An exposed patch of aromatic rings mixed with carboxylates poses a double problem: a binder must cover the greasy surface without burying charges that lack partners. The SMI1 / KNR4 family protein from Corynebacterium durum presented such a site, built mostly from loops and strands, to a 65-residue minibinder. All structures here, and the binding outcomes judged from them, were computed rather than measured.

Target sequence: MSSLTSRYYDTLLRHLSTKDRAAFLELPGAEEGDITQVLEAYPNAPVDVIELLRLRDGTPFELPILGWHNGDFWEGYSLNSCRDIIGNKSRESIIDFYGIDYIESEGDEIFDPRIDVTIPMFRRLFFAADTTFYQLYVDVDPAPGGTVGQVIRFAGDGDEWLVIAPSFADYLQQVIDAYGYP

Starting binder: FREIAKRLREVLIAIRKGEKSKEEIEKMLIDAAELFIKEKGGLKESQVEDTIKVIEQLIILIERL

A model of the two together, with the target as the first chain:
Amino acid sequence: MSSLTSRYYDTLLRHLSTKDRAAFLELPGAEEGDITQVLEAYPNAPVDVIELLRLRDGTPFELPILGWHNGDFWEGYSLNSCRDIIGNKSRESIIDFYGIDYIESEGDEIFDPRIDVTIPMFRRLFFAADTTFYQLYVDVDPAPGGTVGQVIRFAGDGDEWLVIAPSFADYLQQVIDAYGYP
Amino acid sequence: FREIAKRLREVLIAIRKGEKSKEEIEKMLIDAAELFIKEKGGLKESQVEDTIKVIEQLIILIERL
Repeated sequence: MSSLTSRYYDTLLRHLSTKDRAAFLELPGAEEGDITQVLEAYPNAPVDVIELLRLRDGTPFELPILGWHNGDFWEGYSLNSCRDIIGNKSRESIIDFYGIDYIESEGDEIFDPRIDVTIPMFRRLFFAADTTFYQLYVDVDPAPGGTVGQVIRFAGDGDEWLVIAPSFADYLQQVIDAYGYP
Repeated sequence: FREIAKRLREVLIAIRKGEKSKEEIEKMLIDAAELFIKEKGGLKESQVEDTIKVIEQLIILIERL
């Protein structure tokens, strides 16, 4: 297990309430067969994503263990299981859903230009959600200016598609920092 | 659609913070659902399906309060 994943886990366990920690510790880790299927679908899956899944094979909607700072508000996201990740078969791209006129009218503050809007969304590793309206992906098909492995946040209350970290490792460090001591 | 998503997010935030009564949170969800019903004819089919799923998830969470 990487030192980053270890630090995340230690920090998460201190962050969780007694009740949520107990519920979290009862969850199973992913079976190696399911890990193999994730890696077959997403050969560039970040090592820390795979290690998180080995420790717990997703968390239920009630147990958000990941997150993001939306200004002063901490958004909680549950970890998708291997089956949730593999089950993402959406052939629809961002541009298929919204159309080019809408994307252009909303502009770069809503549709990050580092995201290739033509890529079918099943190609992106859908690792976390807070309902179907808030989603986090690992993106290995960036537009020019983006990085392979960048993290995309979708927020349905604003149709926002933004790059929030240049890698999953950088994203996970943001979560560690948010859960850490003041 | 954005307003519906915003209201449903506010219900979830209220559940997680625990600062509102079950009855207040139920009222918030009912209001969001009423807006959804009023406006759903103008939404894409996938947006309708996703909203129903979110409402069902929130009902489950509220029942546990």

Trial 1 made the replacements R2A/R9Q in helix 1 of the starting binder, which had no reliable pose from which to read contacts. The pair was predicted to be damaging. The variant could not be placed reliably either, leaving the cause unknown.

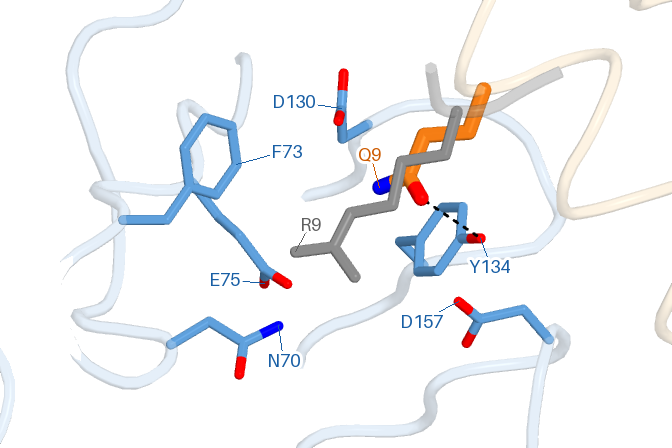
R9Q near target E75, D130 and Y134, with the old side chain gray, the new one orange and target residues blue. Throughout, dashed lines are the polar contacts of just the one model drawn; the text counts only contacts that most of the models share.

Trial 2 introduced L12N/I13P/V54I into helices 1 and 3 of the starting binder. A weaker binder was expected, again without a settled pose. Proline may have disrupted helix 1, although its effect was not isolated.

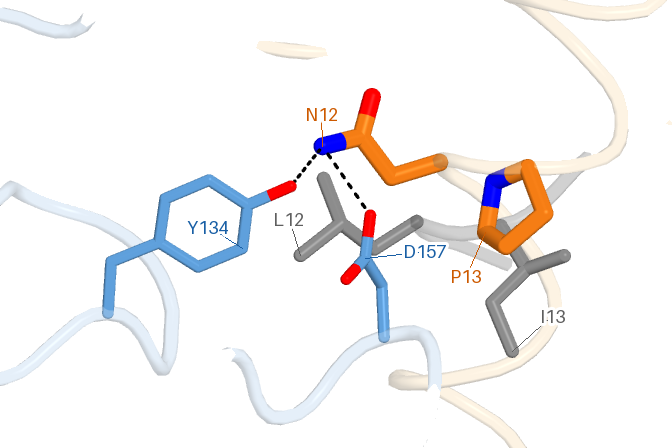
L12N/I13P near target Y134 and D157, with the old binder laid onto the new pose.

Trial 3 changed both ends of the starting binder with F1W/R64Q. This was predicted to be strongly advantageous and became the best design so far. A defined pose emerged, with W1 in the terminal loop against target F133 and Q64 in helix 3 grazing target E62. Either the larger ring or the removal of arginine could have been responsible.

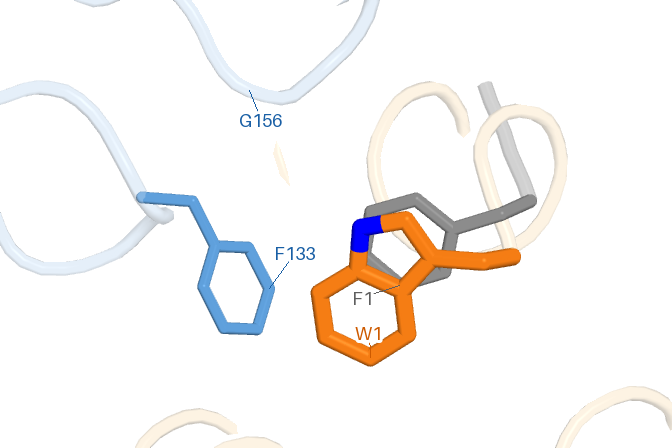
F1W beside target F133 and G156.

Trial 4 added A5N/Q57R. In helix 1, A5 had rested on target F133 and D157; in helix 3, Q57 had met target F61 and T131. The result was expected to be a stronger binder, and both replacements were carried forward. Each kept its partners, and N5 also hydrogen-bonded to the backbone of target G156, while binder R16 lost its hold on target G76. The new bond plausibly helped anchor helix 1, though R57 may also have contributed.

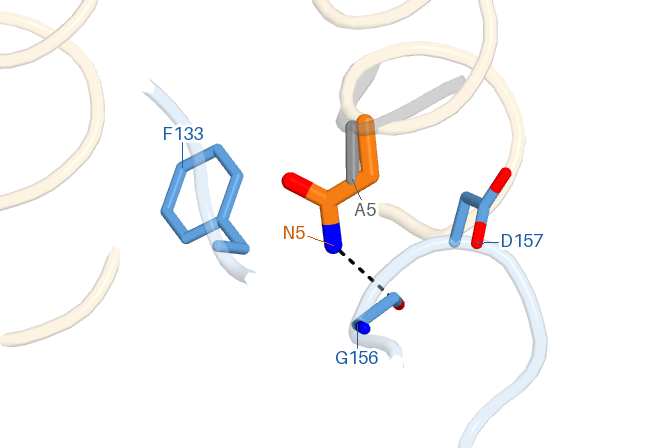
A5N beside target F133, G156 and D157.

Trial 5 made L61M/Q64N near the end of helix 3, where L61 had covered target F61, E62 and T131 and Q64 had brushed E62. The change was predicted to be severely damaging. M61 retained only target F61, N64 had no lasting contact, and binder R16 left target F73. Branched leucine probably filled this spot better than flexible methionine.

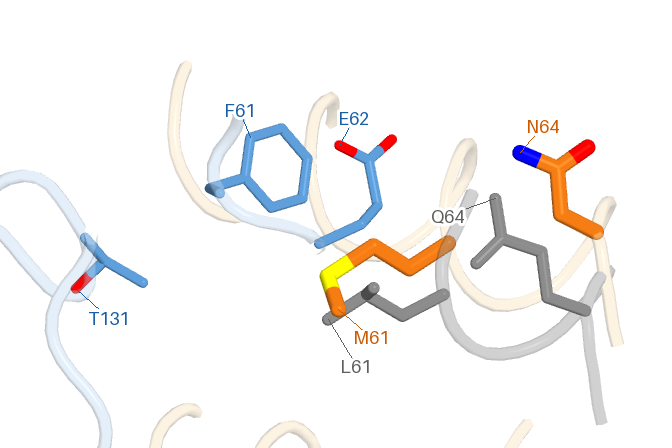
L61M/Q64N beside target F61, E62 and T131.

Trial 6 combined R2S/L8M/V54I. R2 had formed salt bridges with target E106 and D159 and hydrogen bonds with Y102 and the G158 backbone. Binder V54 and, lightly, L8 had touched target T132 and F133. A much weaker binder was expected, and its placement became uncertain. Serine's inability to span arginine's polar network was one likely cause.

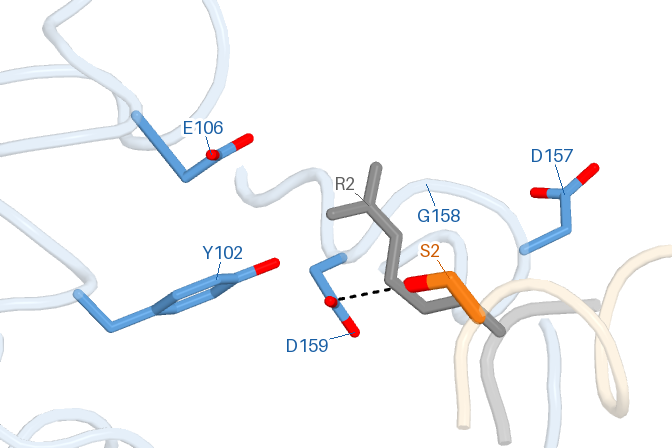
R2S beside target Y102, E106, G158 and D159.

Trial 7 tested R16S/R57Y, replacing arginines that had lain against target F73 and against target F61 and T131, respectively. This was predicted to be highly damaging. No dependable pose remained, so lost coverage at position 16 and an awkward ring at 57 were only possible explanations.

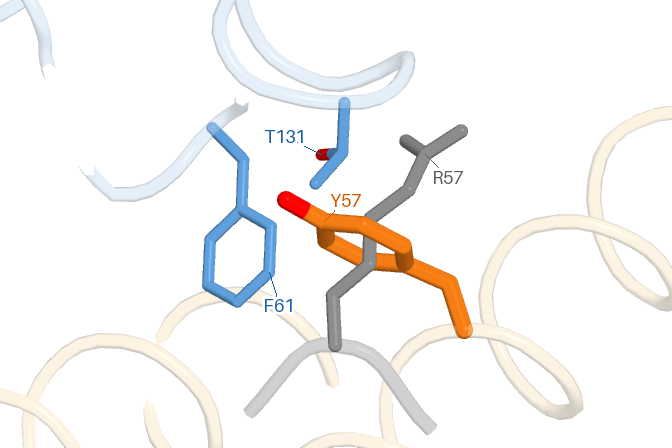
R57Y beside target F61 and T131.

Trial 8 made N5A/R9H/R57K. N5 had bonded to target G156, R9 had paired with target E75 and D130 and hydrogen-bonded to Y134, and R57 had leaned on target F61 and T131. The variant was expected to be a far weaker binder and lacked a clear pose. Since A5 had supported a pose earlier, the combined changes may have mattered more than that reversion.

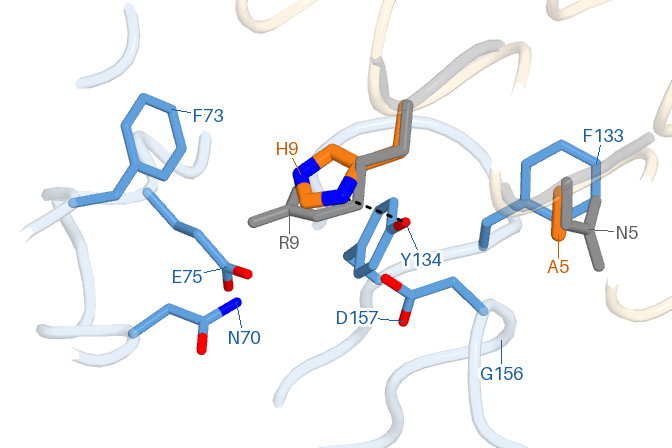
N5A/R9H near target E75, F133, Y134 and G156.

Trial 9 brought in K6E/R9Q/L58V. K6 had skimmed target D157, R9 had bridged target E75 and D130, and L58 had sat on target T131. The set was predicted to be very damaging, with no trustworthy pose. Removing two positive charges and adding a negative one probably suited this acidic surface poorly.

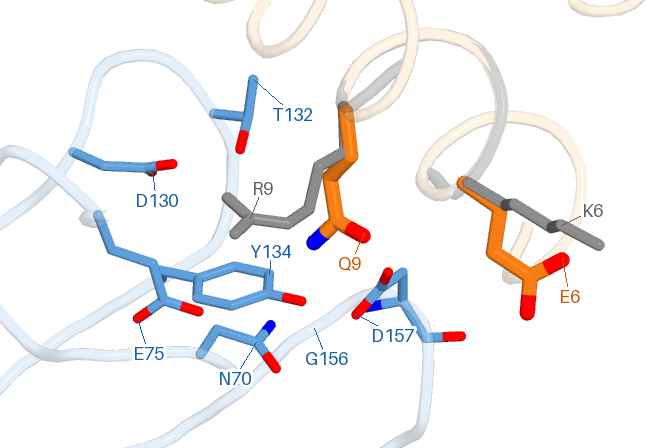
K6E/R9Q near target E75, D130 and D157, with the variant laid onto the earlier design's pose.

Trial 10 applied R9E/I13V/R57G. R9 had faced the same target acids, I13 had touched target F73, and R57 had covered target F61 and T131. A much weaker binder was expected, and no convincing pose formed. Repulsion of the glutamate, reduced packing and a helix loosened by glycine were all plausible causes.

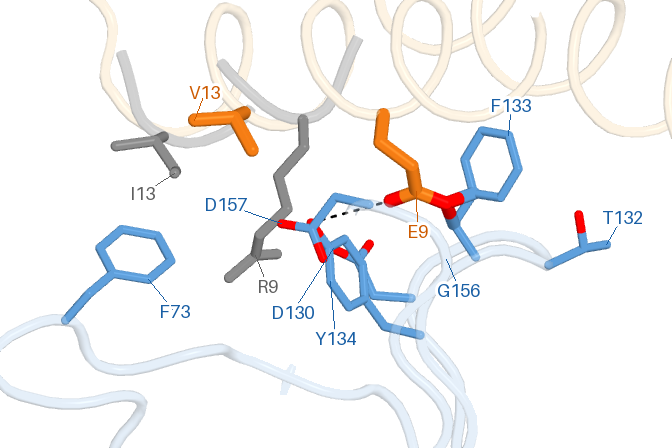
R9E/I13V near target F73, D130 and Y134.

Trial 11 placed D50M/L61Y in helix 3, where D50 had just reached target F133 and L61 had contacted target F61, E62 and T131. The pair was predicted to be severely damaging. M50 settled against target F133 and packing grew elsewhere, but Y61 lost target E62, binder R9 its salt bridge to target E75, and binder R16 its contact with target F73. The bulkier residues may have shifted the whole binder.

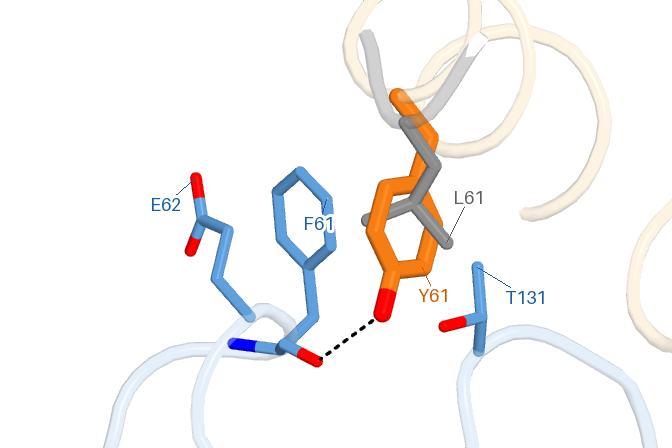
L61Y beside target F61, E62 and T131.

Trial 12 made I13G/R57I/L58Q. I13 had met target F73, while R57 and L58 had shared target T131, with R57 also on target F61. This was expected to give a far weaker binder, whose position was unresolved. Stripping hydrophobic surface from both helices was a likely reason.

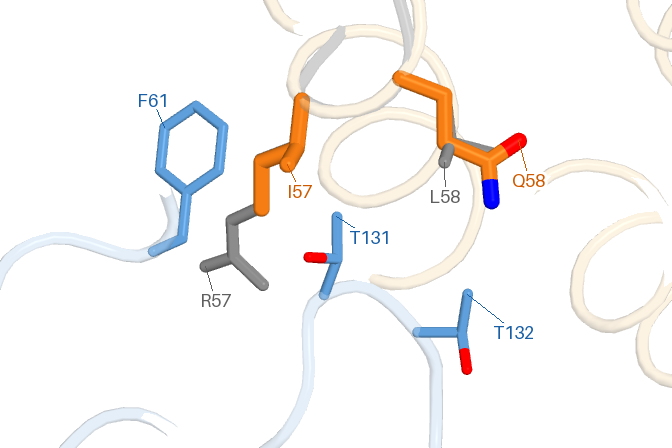
R57I/L58Q near target F61, T131 and T132, with the variant laid onto the earlier design's pose.

Trial 13 tried I13Y/T51Y/R57M. I13 had rested on target F73, T51 had grazed target F133, and R57 had spanned target F61 and T131. The combination was predicted to be highly damaging. Y13 gained hydrogen bonds to target D130 and the G76 backbone, and Y51 pressed on target F133. However, M57 lost target F61, and binder W1, L12 and R16 left target F133, T131 and F73, respectively, suggesting that new contacts displaced more useful packing.

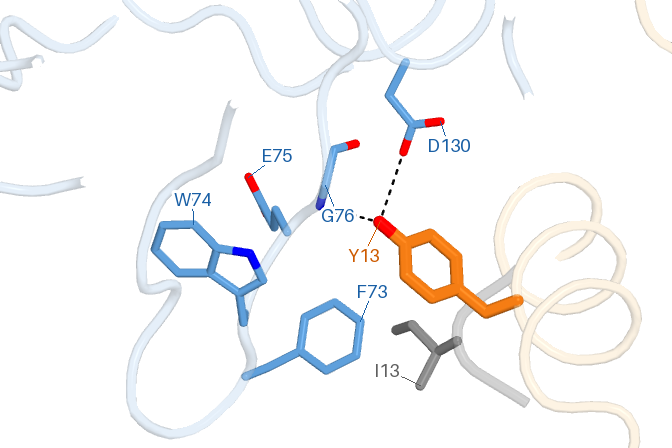
I13Y beside target F73, G76 and D130.

Trial 14 altered helix 1 with N5K/R9H/R16Q. N5 had bonded to target G156, R9 had engaged target E75, D130 and Y134, and R16 had lain on target F73. Predicted to be advantageous, this became the best design so far. K5 kept the backbone bond and added a salt bridge to target D159, H9 hydrogen-bonded to target E75 and Y134, and Q16 stayed on target F73. Binder L8, L12 and I13 gained packing, so closer seating may have offset the lost arginine salt bridges.

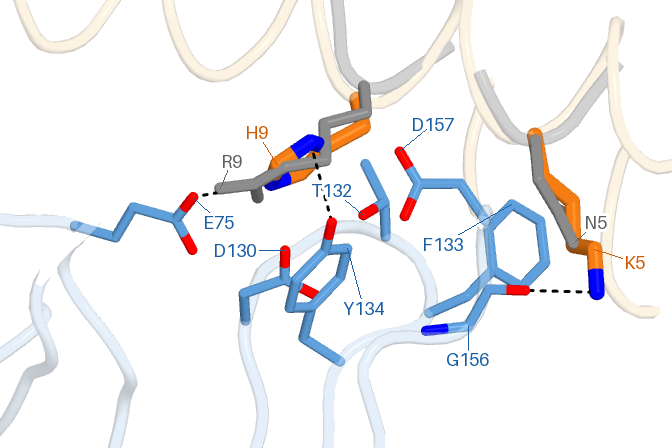
N5K/R9H beside target E75, F133, Y134 and G156.

Trial 15 made W1F/K53E. W1 had lain against target F133, whereas K53 in helix 3 had no regular partner. The pair was predicted to be tolerated, with little change, and was not kept. F1 still met target F133 and E53 stayed free, although binder R2 lost its bond to target G158. Either ring apparently served at position 1.

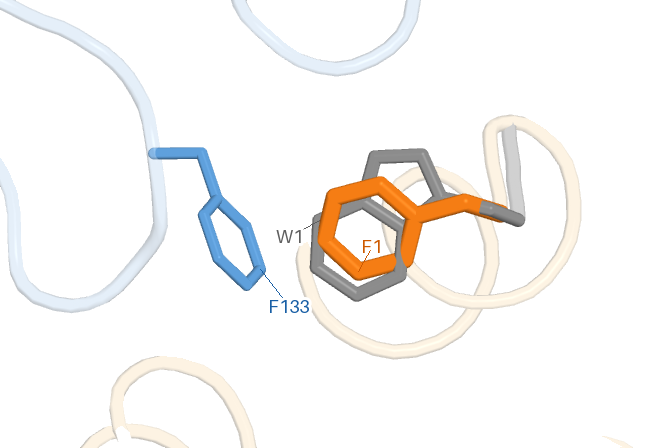
W1F beside target F133.

The best design overall came from trial 14. It differed from the start by F1W/A5K/R9H/R16Q/Q57R/R64Q and was expected to be a far stronger binder, with a confidently modelled interface.

Final binder: WREIKKRLHEVLIAIQKGEKSKEEIEKMLIDAAELFIKEKGGLKESQVEDTIKVIERLIILIEQL

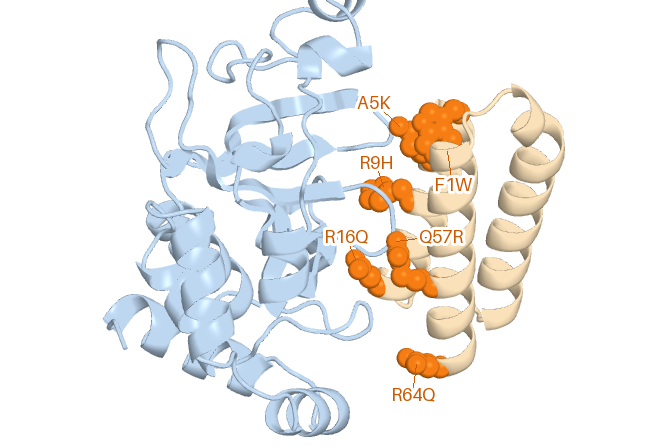
The final complex, with the target pale blue, the binder pale orange and side chains that differ from the start as orange spheres.

The predictions favored hydrogen-bond donors along helix 1: R2 and K5 toward target D159 and the nearby backbone, and histidine or arginine at 9 toward target E75 and Y134, with histidine depending on its accompanying replacements. For packing, they favored an aromatic residue at 1, plus L8 and V54, around target F133; L12 and L58 on target T131 and T132; I13, Q16 and K17 on target F73; and R57, I60 and L61 on target F61. They disfavored combinations that shortened R2, put acids at 6 or 9, introduced glycine or proline into the helices, or reshaped I13, L58 or L61, even when new contacts appeared. Because replacements always came in groups, each single-position preference remained an inference.